# Editing a nanobody against a Haloferacales NTP pyrophosphohydrolase

The surface that the nanobody covered on this Haloferacales NTP pyrophosphohydrolase was built mostly from strands and loops, with a little helix. Tyrosines lay among lysines, arginines and acidic residues, offering both rings to rest against and charges to pair with.

Target sequence: MVFAAGGLLWRDGLDTLAVVHRPRYDDWSLPKGKLEPGELLPETAVREVEEETGFAVRREGFAGRYQYEVSVGPKTVFVWHMRALAERAPPDDEVDELAWLGVDEALARLTYDLERDLLRRATARDGR

Starting nanobody (VHH): EVQLVESGGGVVQPGRSLRLSCAASGFTLSNSIMHWVRQAPGKGLEWIGNIYRNGKTEYNPSLKSLVTISRDDSTNTLYLQMNSLRAEDTAIYYCARSPPPPDDDPGNIDNLDSWGKGTLVTVSS

Residues are numbered sequentially along each chain, without an antibody numbering scheme. At the start, the binder's CDR1 and CDR2 loops met the target between Arg24 and Asp27, while CDR3 spread across target residues including Lys32, Tyr68, Ser71, Lys75 and Tyr112. All structures and binding effects described here were predicted by computation, and none was measured.

## Trial 1: P101A

Binder Pro101, in CDR3, lay against target Lys32, Tyr66, Tyr68 and Tyr112, and its backbone hydrogen-bonded to Tyr68. With alanine there, the design was predicted to bind far better and became the current lead.

Ala101 touched only target Tyr68, but its neighbors shifted. Binder Pro102 gave up target Arg22 and Tyr25 for Lys32 and Glu115, while target Tyr112 lost its packing with binder Pro100 and gained a hydrogen bond from binder Arg53. Removing one ring from a stiff run of prolines probably let the loop settle more comfortably.

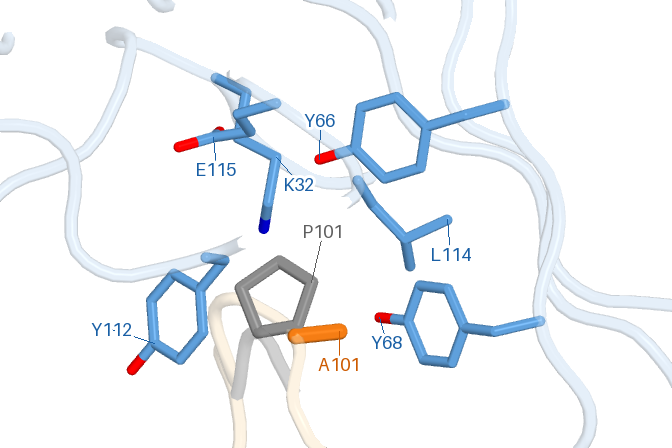
P101A is shown with the old side chain gray, the new one orange and target residues blue, including Lys32, Tyr66, Tyr68 and Tyr112. These views use one predicted model apiece and draw its polar contacts as dashes; the text goes by what most predictions agree on, which may be fewer bonds.

## Trial 2: Y52M

In CDR2, methionine replaced binder Tyr52, which had rested on target Arg24 and Tyr25. The edit was predicted to improve binding and was carried forward.

Met52 kept only the Tyr25 contact. Farther away, binder Pro102 reached target Tyr66, binder Asp103 traded target Tyr25 for contact and a hydrogen bond with Tyr68, and binder Asp104 lost a salt bridge to target Arg22. A flexible nonpolar chain may have suited the target's Tyr25 ring while allowing CDR3 to reseat.

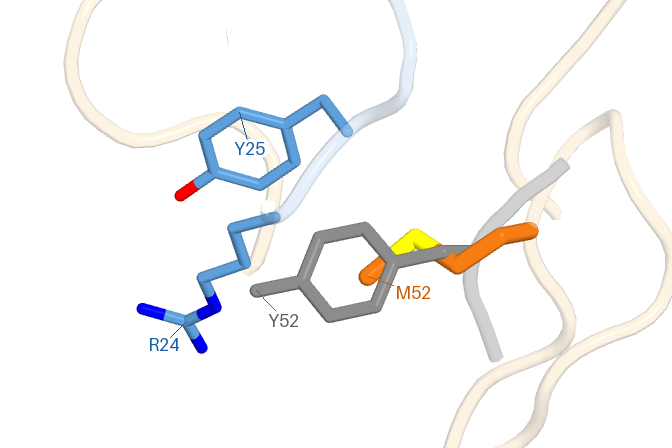
Y52M is shown beside target Arg24 and Tyr25.

## Trial 3: P102D

Binder Pro102 nestled among target Ser29, Lys32, Tyr66, Tyr112 and Glu115, with a backbone hydrogen bond to Lys32. Aspartate here was computed to be strongly unfavorable, and the current lead stood.

The variant could not be placed reliably on the target. Plausibly, it lost the proline's shape and pushed a negative charge into an enclosed spot near target Glu115.

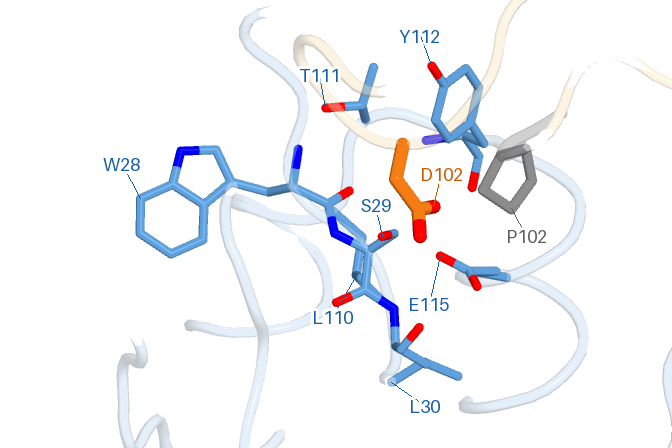
P102D is laid onto the earlier design's pose, among target residues including Ser29, Tyr112 and Glu115.

## Trial 4: N111I

Isoleucine replaced binder Asn111, a CDR3 residue that hydrogen-bonded to target Lys75. This variant was predicted to bind worse than the current lead and was dropped.

Ile111 leaned on target Val70 instead. Binder residues 103 to 105 gained some contacts, including a salt bridge from Asp104 to target Lys75. However, binder Pro99 left target Val70, binder Pro102 left target Tyr66, and binder Asp103 lost its hydrogen bond to target Tyr68. The asparagine's polar link had probably helped position the loop.

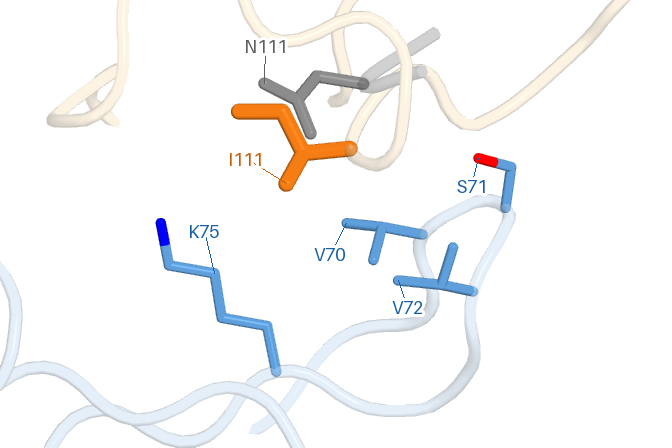
N111I appears with target Val70, Ser71, Val72 and Lys75.

## Trial 5: R53E

Binder Arg53, in CDR2, hydrogen-bonded to the backbone of target Tyr25 and Asp26 and lay against Asp27. Reversing its charge with glutamate was predicted to impair binding severely, so arginine stayed.

Glu53 merely grazed target Tyr25. A carboxylate cannot donate hydrogen bonds to backbone carbonyls, and the target's nearby aspartates probably repelled it.

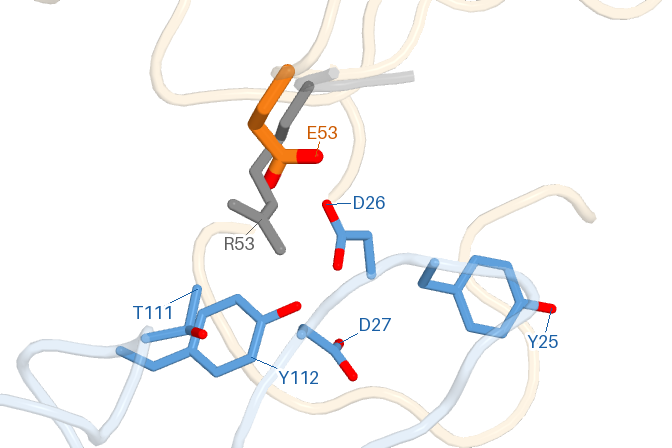
R53E is shown near target Tyr25, Asp26 and Asp27.

## Trial 6: R53Y

The same arginine, with its hold on target Tyr25, Asp26 and Asp27, was changed to tyrosine. The resulting design was predicted to bind worse and was set aside.

Tyr53 contacted target Thr111 and Tyr112 and hydrogen-bonded to the latter. These contacts apparently did not repay the lost bonds to the target's backbone, although a neutral ring cost less than glutamate had.

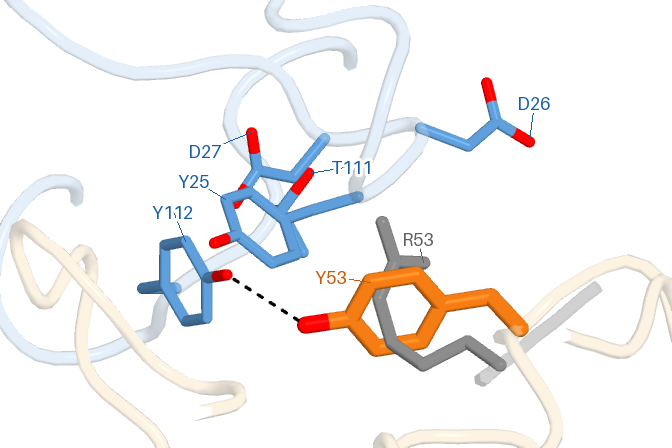
R53Y appears with target Tyr25, Asp26, Asp27, Thr111 and Tyr112.

## Trial 7: A101W

Binder Ala101, which touched only target Tyr68, was enlarged to tryptophan. The change was computed to be highly unfavorable, and the current lead kept alanine.

No dependable bound arrangement emerged. Since alanine outperformed both proline and tryptophan, this position likely needed a small residue that left the backbone free to adjust.

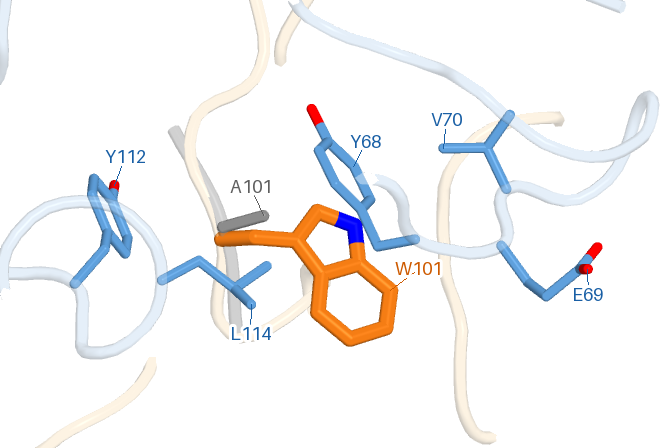
A101W is shown with target Tyr68, Val70, Tyr112 and Leu114.

## Trial 8: D105M

Binder Asp105, in CDR3, had no persistent contact with the target. Substituting methionine was predicted to impair binding, and the edit was not kept.

Met105 found no lasting partner either, and binder Pro102 lost touch with target Tyr66. An indirect effect on loop shape or charge was possible, but the contacts did not establish a cause.

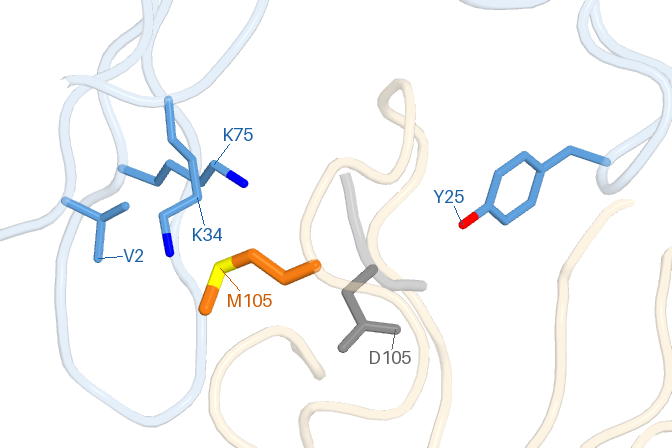
D105M is drawn with target Val2, Tyr25, Lys34 and Lys75.

## Trial 9: L112F

Late in CDR3, binder Leu112 made a backbone-to-backbone hydrogen bond with target Ser71. With phenylalanine in its place, the nanobody was predicted to bind better, and this version became the current lead.

Phe112 preserved that bond and added further backbone hydrogen bonding to Ser71. The ring itself made no evident target contact, so it may have worked by steadying the binder's own loop.

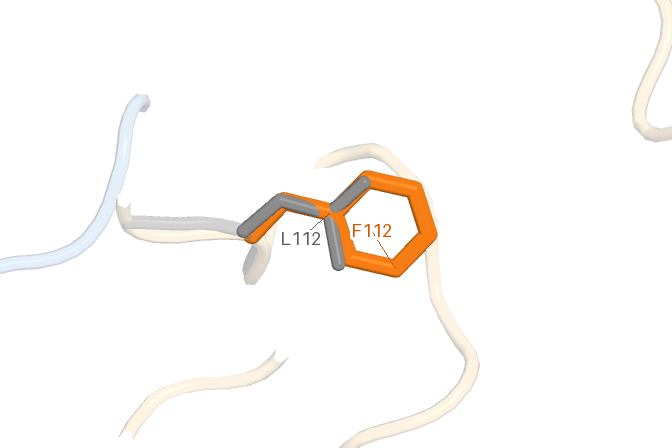
L112F is shown with no target residue close enough to be drawn.

## Trial 10: P99D

Aspartate replaced binder Pro99, which sat against target Tyr68 and Val70 near the start of CDR3. The variant was predicted to bind far worse, leaving the current lead unchanged.

Its position on the target was too uncertain for contacts to be assigned. A charged group was probably a poor match for this largely nonpolar patch, and the loop may also have missed proline's rigidity.

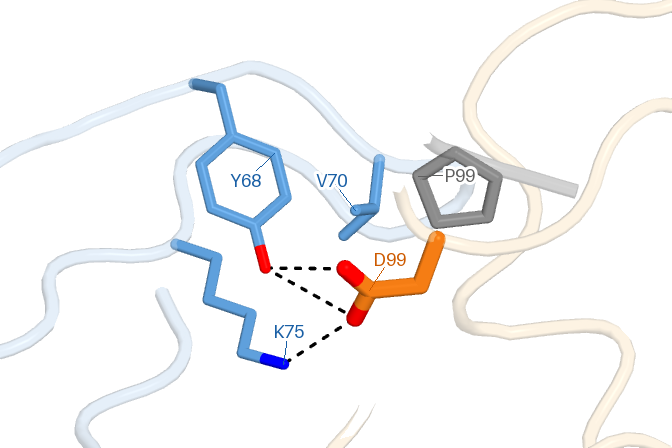
P99D appears beside target Tyr68, Val70 and Lys75.

## Trial 11: D110N

In CDR3, binder Asp110 formed backbone hydrogen bonds with target Ser71 and Val72 and rested against Val72. Exchanging it for asparagine was predicted to leave binding about the same, and aspartate was retained.

Asn110 reproduced all those contacts. This suggested that backbone geometry mattered more here than the negative charge.

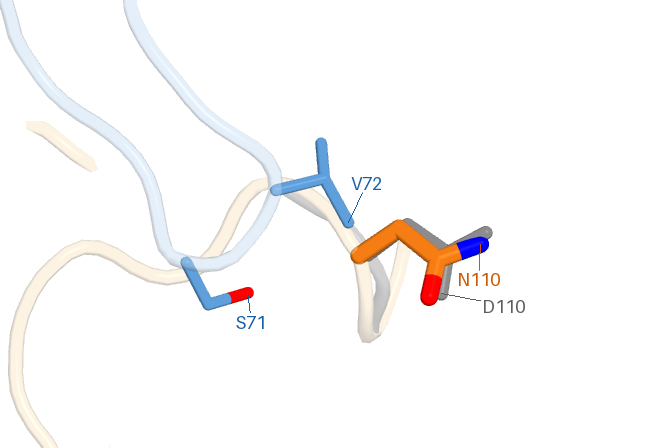
D110N is shown next to target Ser71 and Val72.

## Trial 12: R53Y

Tyrosine was tried again at binder position 53, now with Phe112 present. In the current lead, Arg53 hydrogen-bonded to target Tyr112 and to the backbone of target Tyr25 and Asp26. The edit was computed to be unfavorable and was discarded.

Tyr53 touched and hydrogen-bonded to target Tyr112 but lacked the backbone bonds. As in trial 6, their loss was the likely cost.

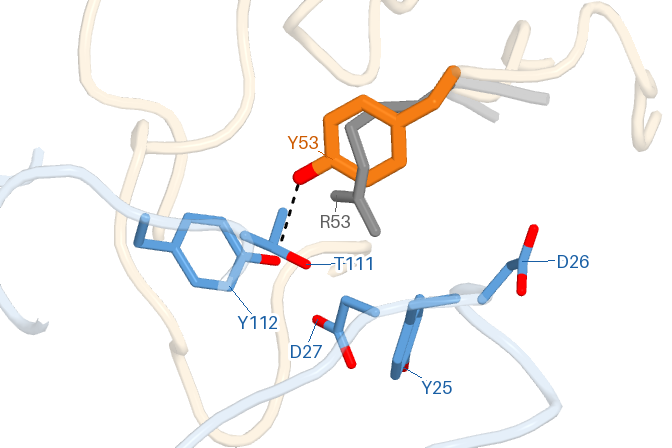
R53Y is drawn among target Tyr25, Asp26, Asp27, Thr111 and Tyr112.

## Trial 13: F112N

Binder Phe112, linked through backbone hydrogen bonds to target Ser71, was changed to asparagine. This was predicted to impair binding, so phenylalanine remained.

Asn112 retained only the backbone-to-backbone bond. Binder Asp110 also lost its backbone pairing with target Val72, and binder Asp103 no longer pressed against target Lys75. A small polar side chain may have supported this stretch less well than a bulky nonpolar one.

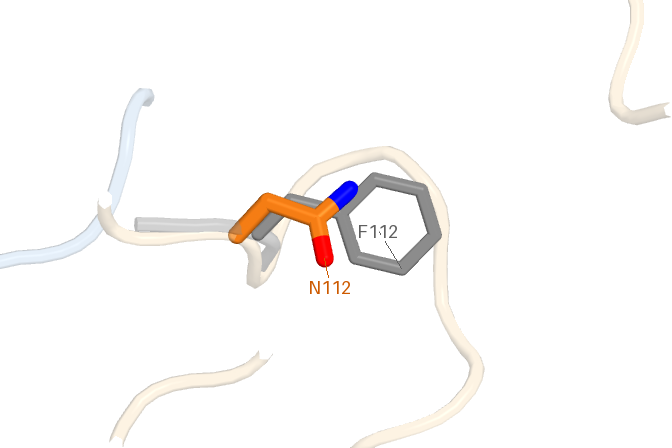
F112N appears without target residues, none being near enough to draw.

## Trial 14: P100F

Binder Pro100, in CDR3, only brushed target Tyr112 and Leu114. The phenylalanine variant was predicted to bind far worse and was not carried forward.

It yielded no trustworthy placement, so contacts could not explain the result. Either the added bulk or the loss of proline might have disturbed the loop.

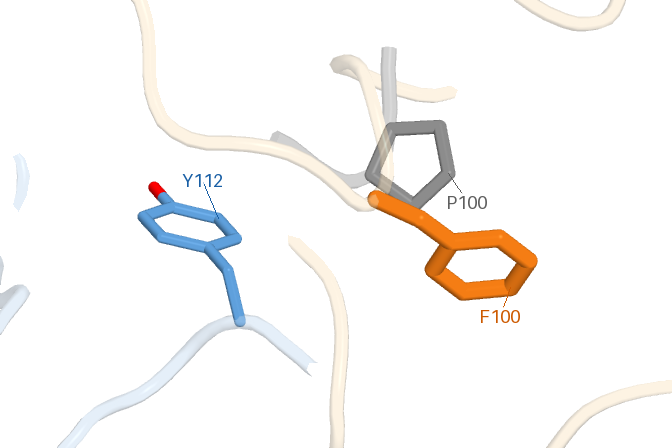
P100F is shown beside target Tyr112.

## Trial 15: P100I

Isoleucine was next to replace binder Pro100 and its glancing contacts with target Tyr112 and Leu114. The edit was computed to be roughly neutral, and the current lead stood.

Ile100 touched the same residues just as lightly. Proline itself therefore seemed dispensable here, which pointed to the aromatic ring as the trouble in trial 14.

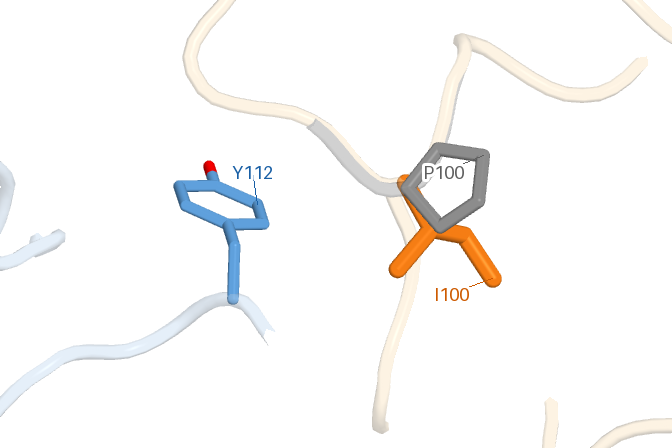
P100I appears with target Tyr112.

## Trial 16: P100R

Binder Pro100, still skimming target Tyr112 and Leu114, was changed to arginine. Predicted binding was essentially unchanged, and proline was kept.

Arg100 made the same faint contacts. Because a long, charged but flexible chain was tolerated, phenylalanine's broad, rigid shape was a likelier problem than size alone.

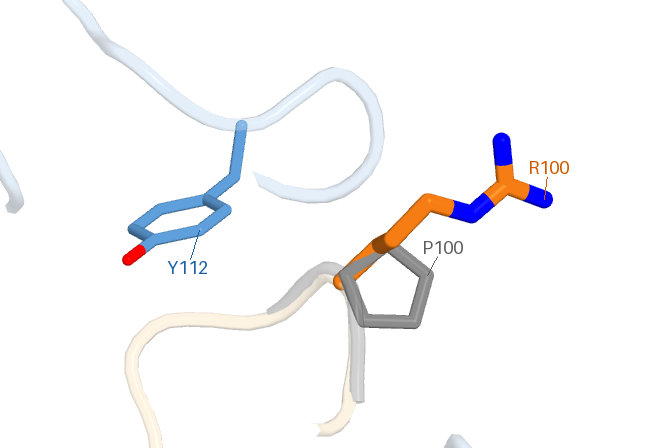
P100R is drawn near target Tyr112.

## The resulting design: P101A+Y52M+L112F

The best design overall combined P101A+Y52M+L112F. It was predicted to bind far better than the starting nanobody, and its interface was modelled with confidence.

Final sequence: EVQLVESGGGVVQPGRSLRLSCAASGFTLSNSIMHWVRQAPGKGLEWIGNIMRNGKTEYNPSLKSLVTISRDDSTNTLYLQMNSLRAEDTAIYYCARSPPAPDDDPGNIDNFDSWGKGTLVTVSS

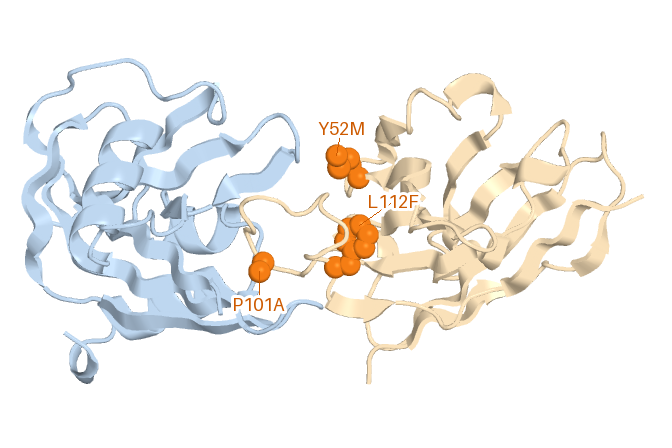
The whole final complex is shown with the target pale blue, the binder pale orange and the side chains that differ from the start as orange spheres.

## What this target wants from a binder

The predictions favored a compact, nonpolar stretch in CDR3: binder Pro99 against target Tyr68 and Val70, a small Ala101 beside that tyrosine, and binder Pro102 tucked among target Lys32, Tyr66 and Tyr112. Polar contacts flanked it. Binder Asp103 and Asp104, neither edited, formed salt bridges with target Lys75 and Lys32 respectively, and binder Asn111 hydrogen-bonded to target Lys75.

Binder positions 110 and 112 held target Ser71 and Val72 mainly through the backbone. Aspartate and asparagine served equally at 110, while phenylalanine was preferred at 112. In CDR2, the predictions favored methionine at 52 against target Tyr25, and arginine at 53 to bond with the backbone of target Tyr25 and Asp26.

The changes most worth avoiding, by predicted cost, were acidic residues at binder positions 53, 99 and 102 and large aromatic rings at 100 and 101. Tyrosine at 53, methionine at 105, isoleucine at 111 and asparagine at 112 carried smaller but clear predicted penalties.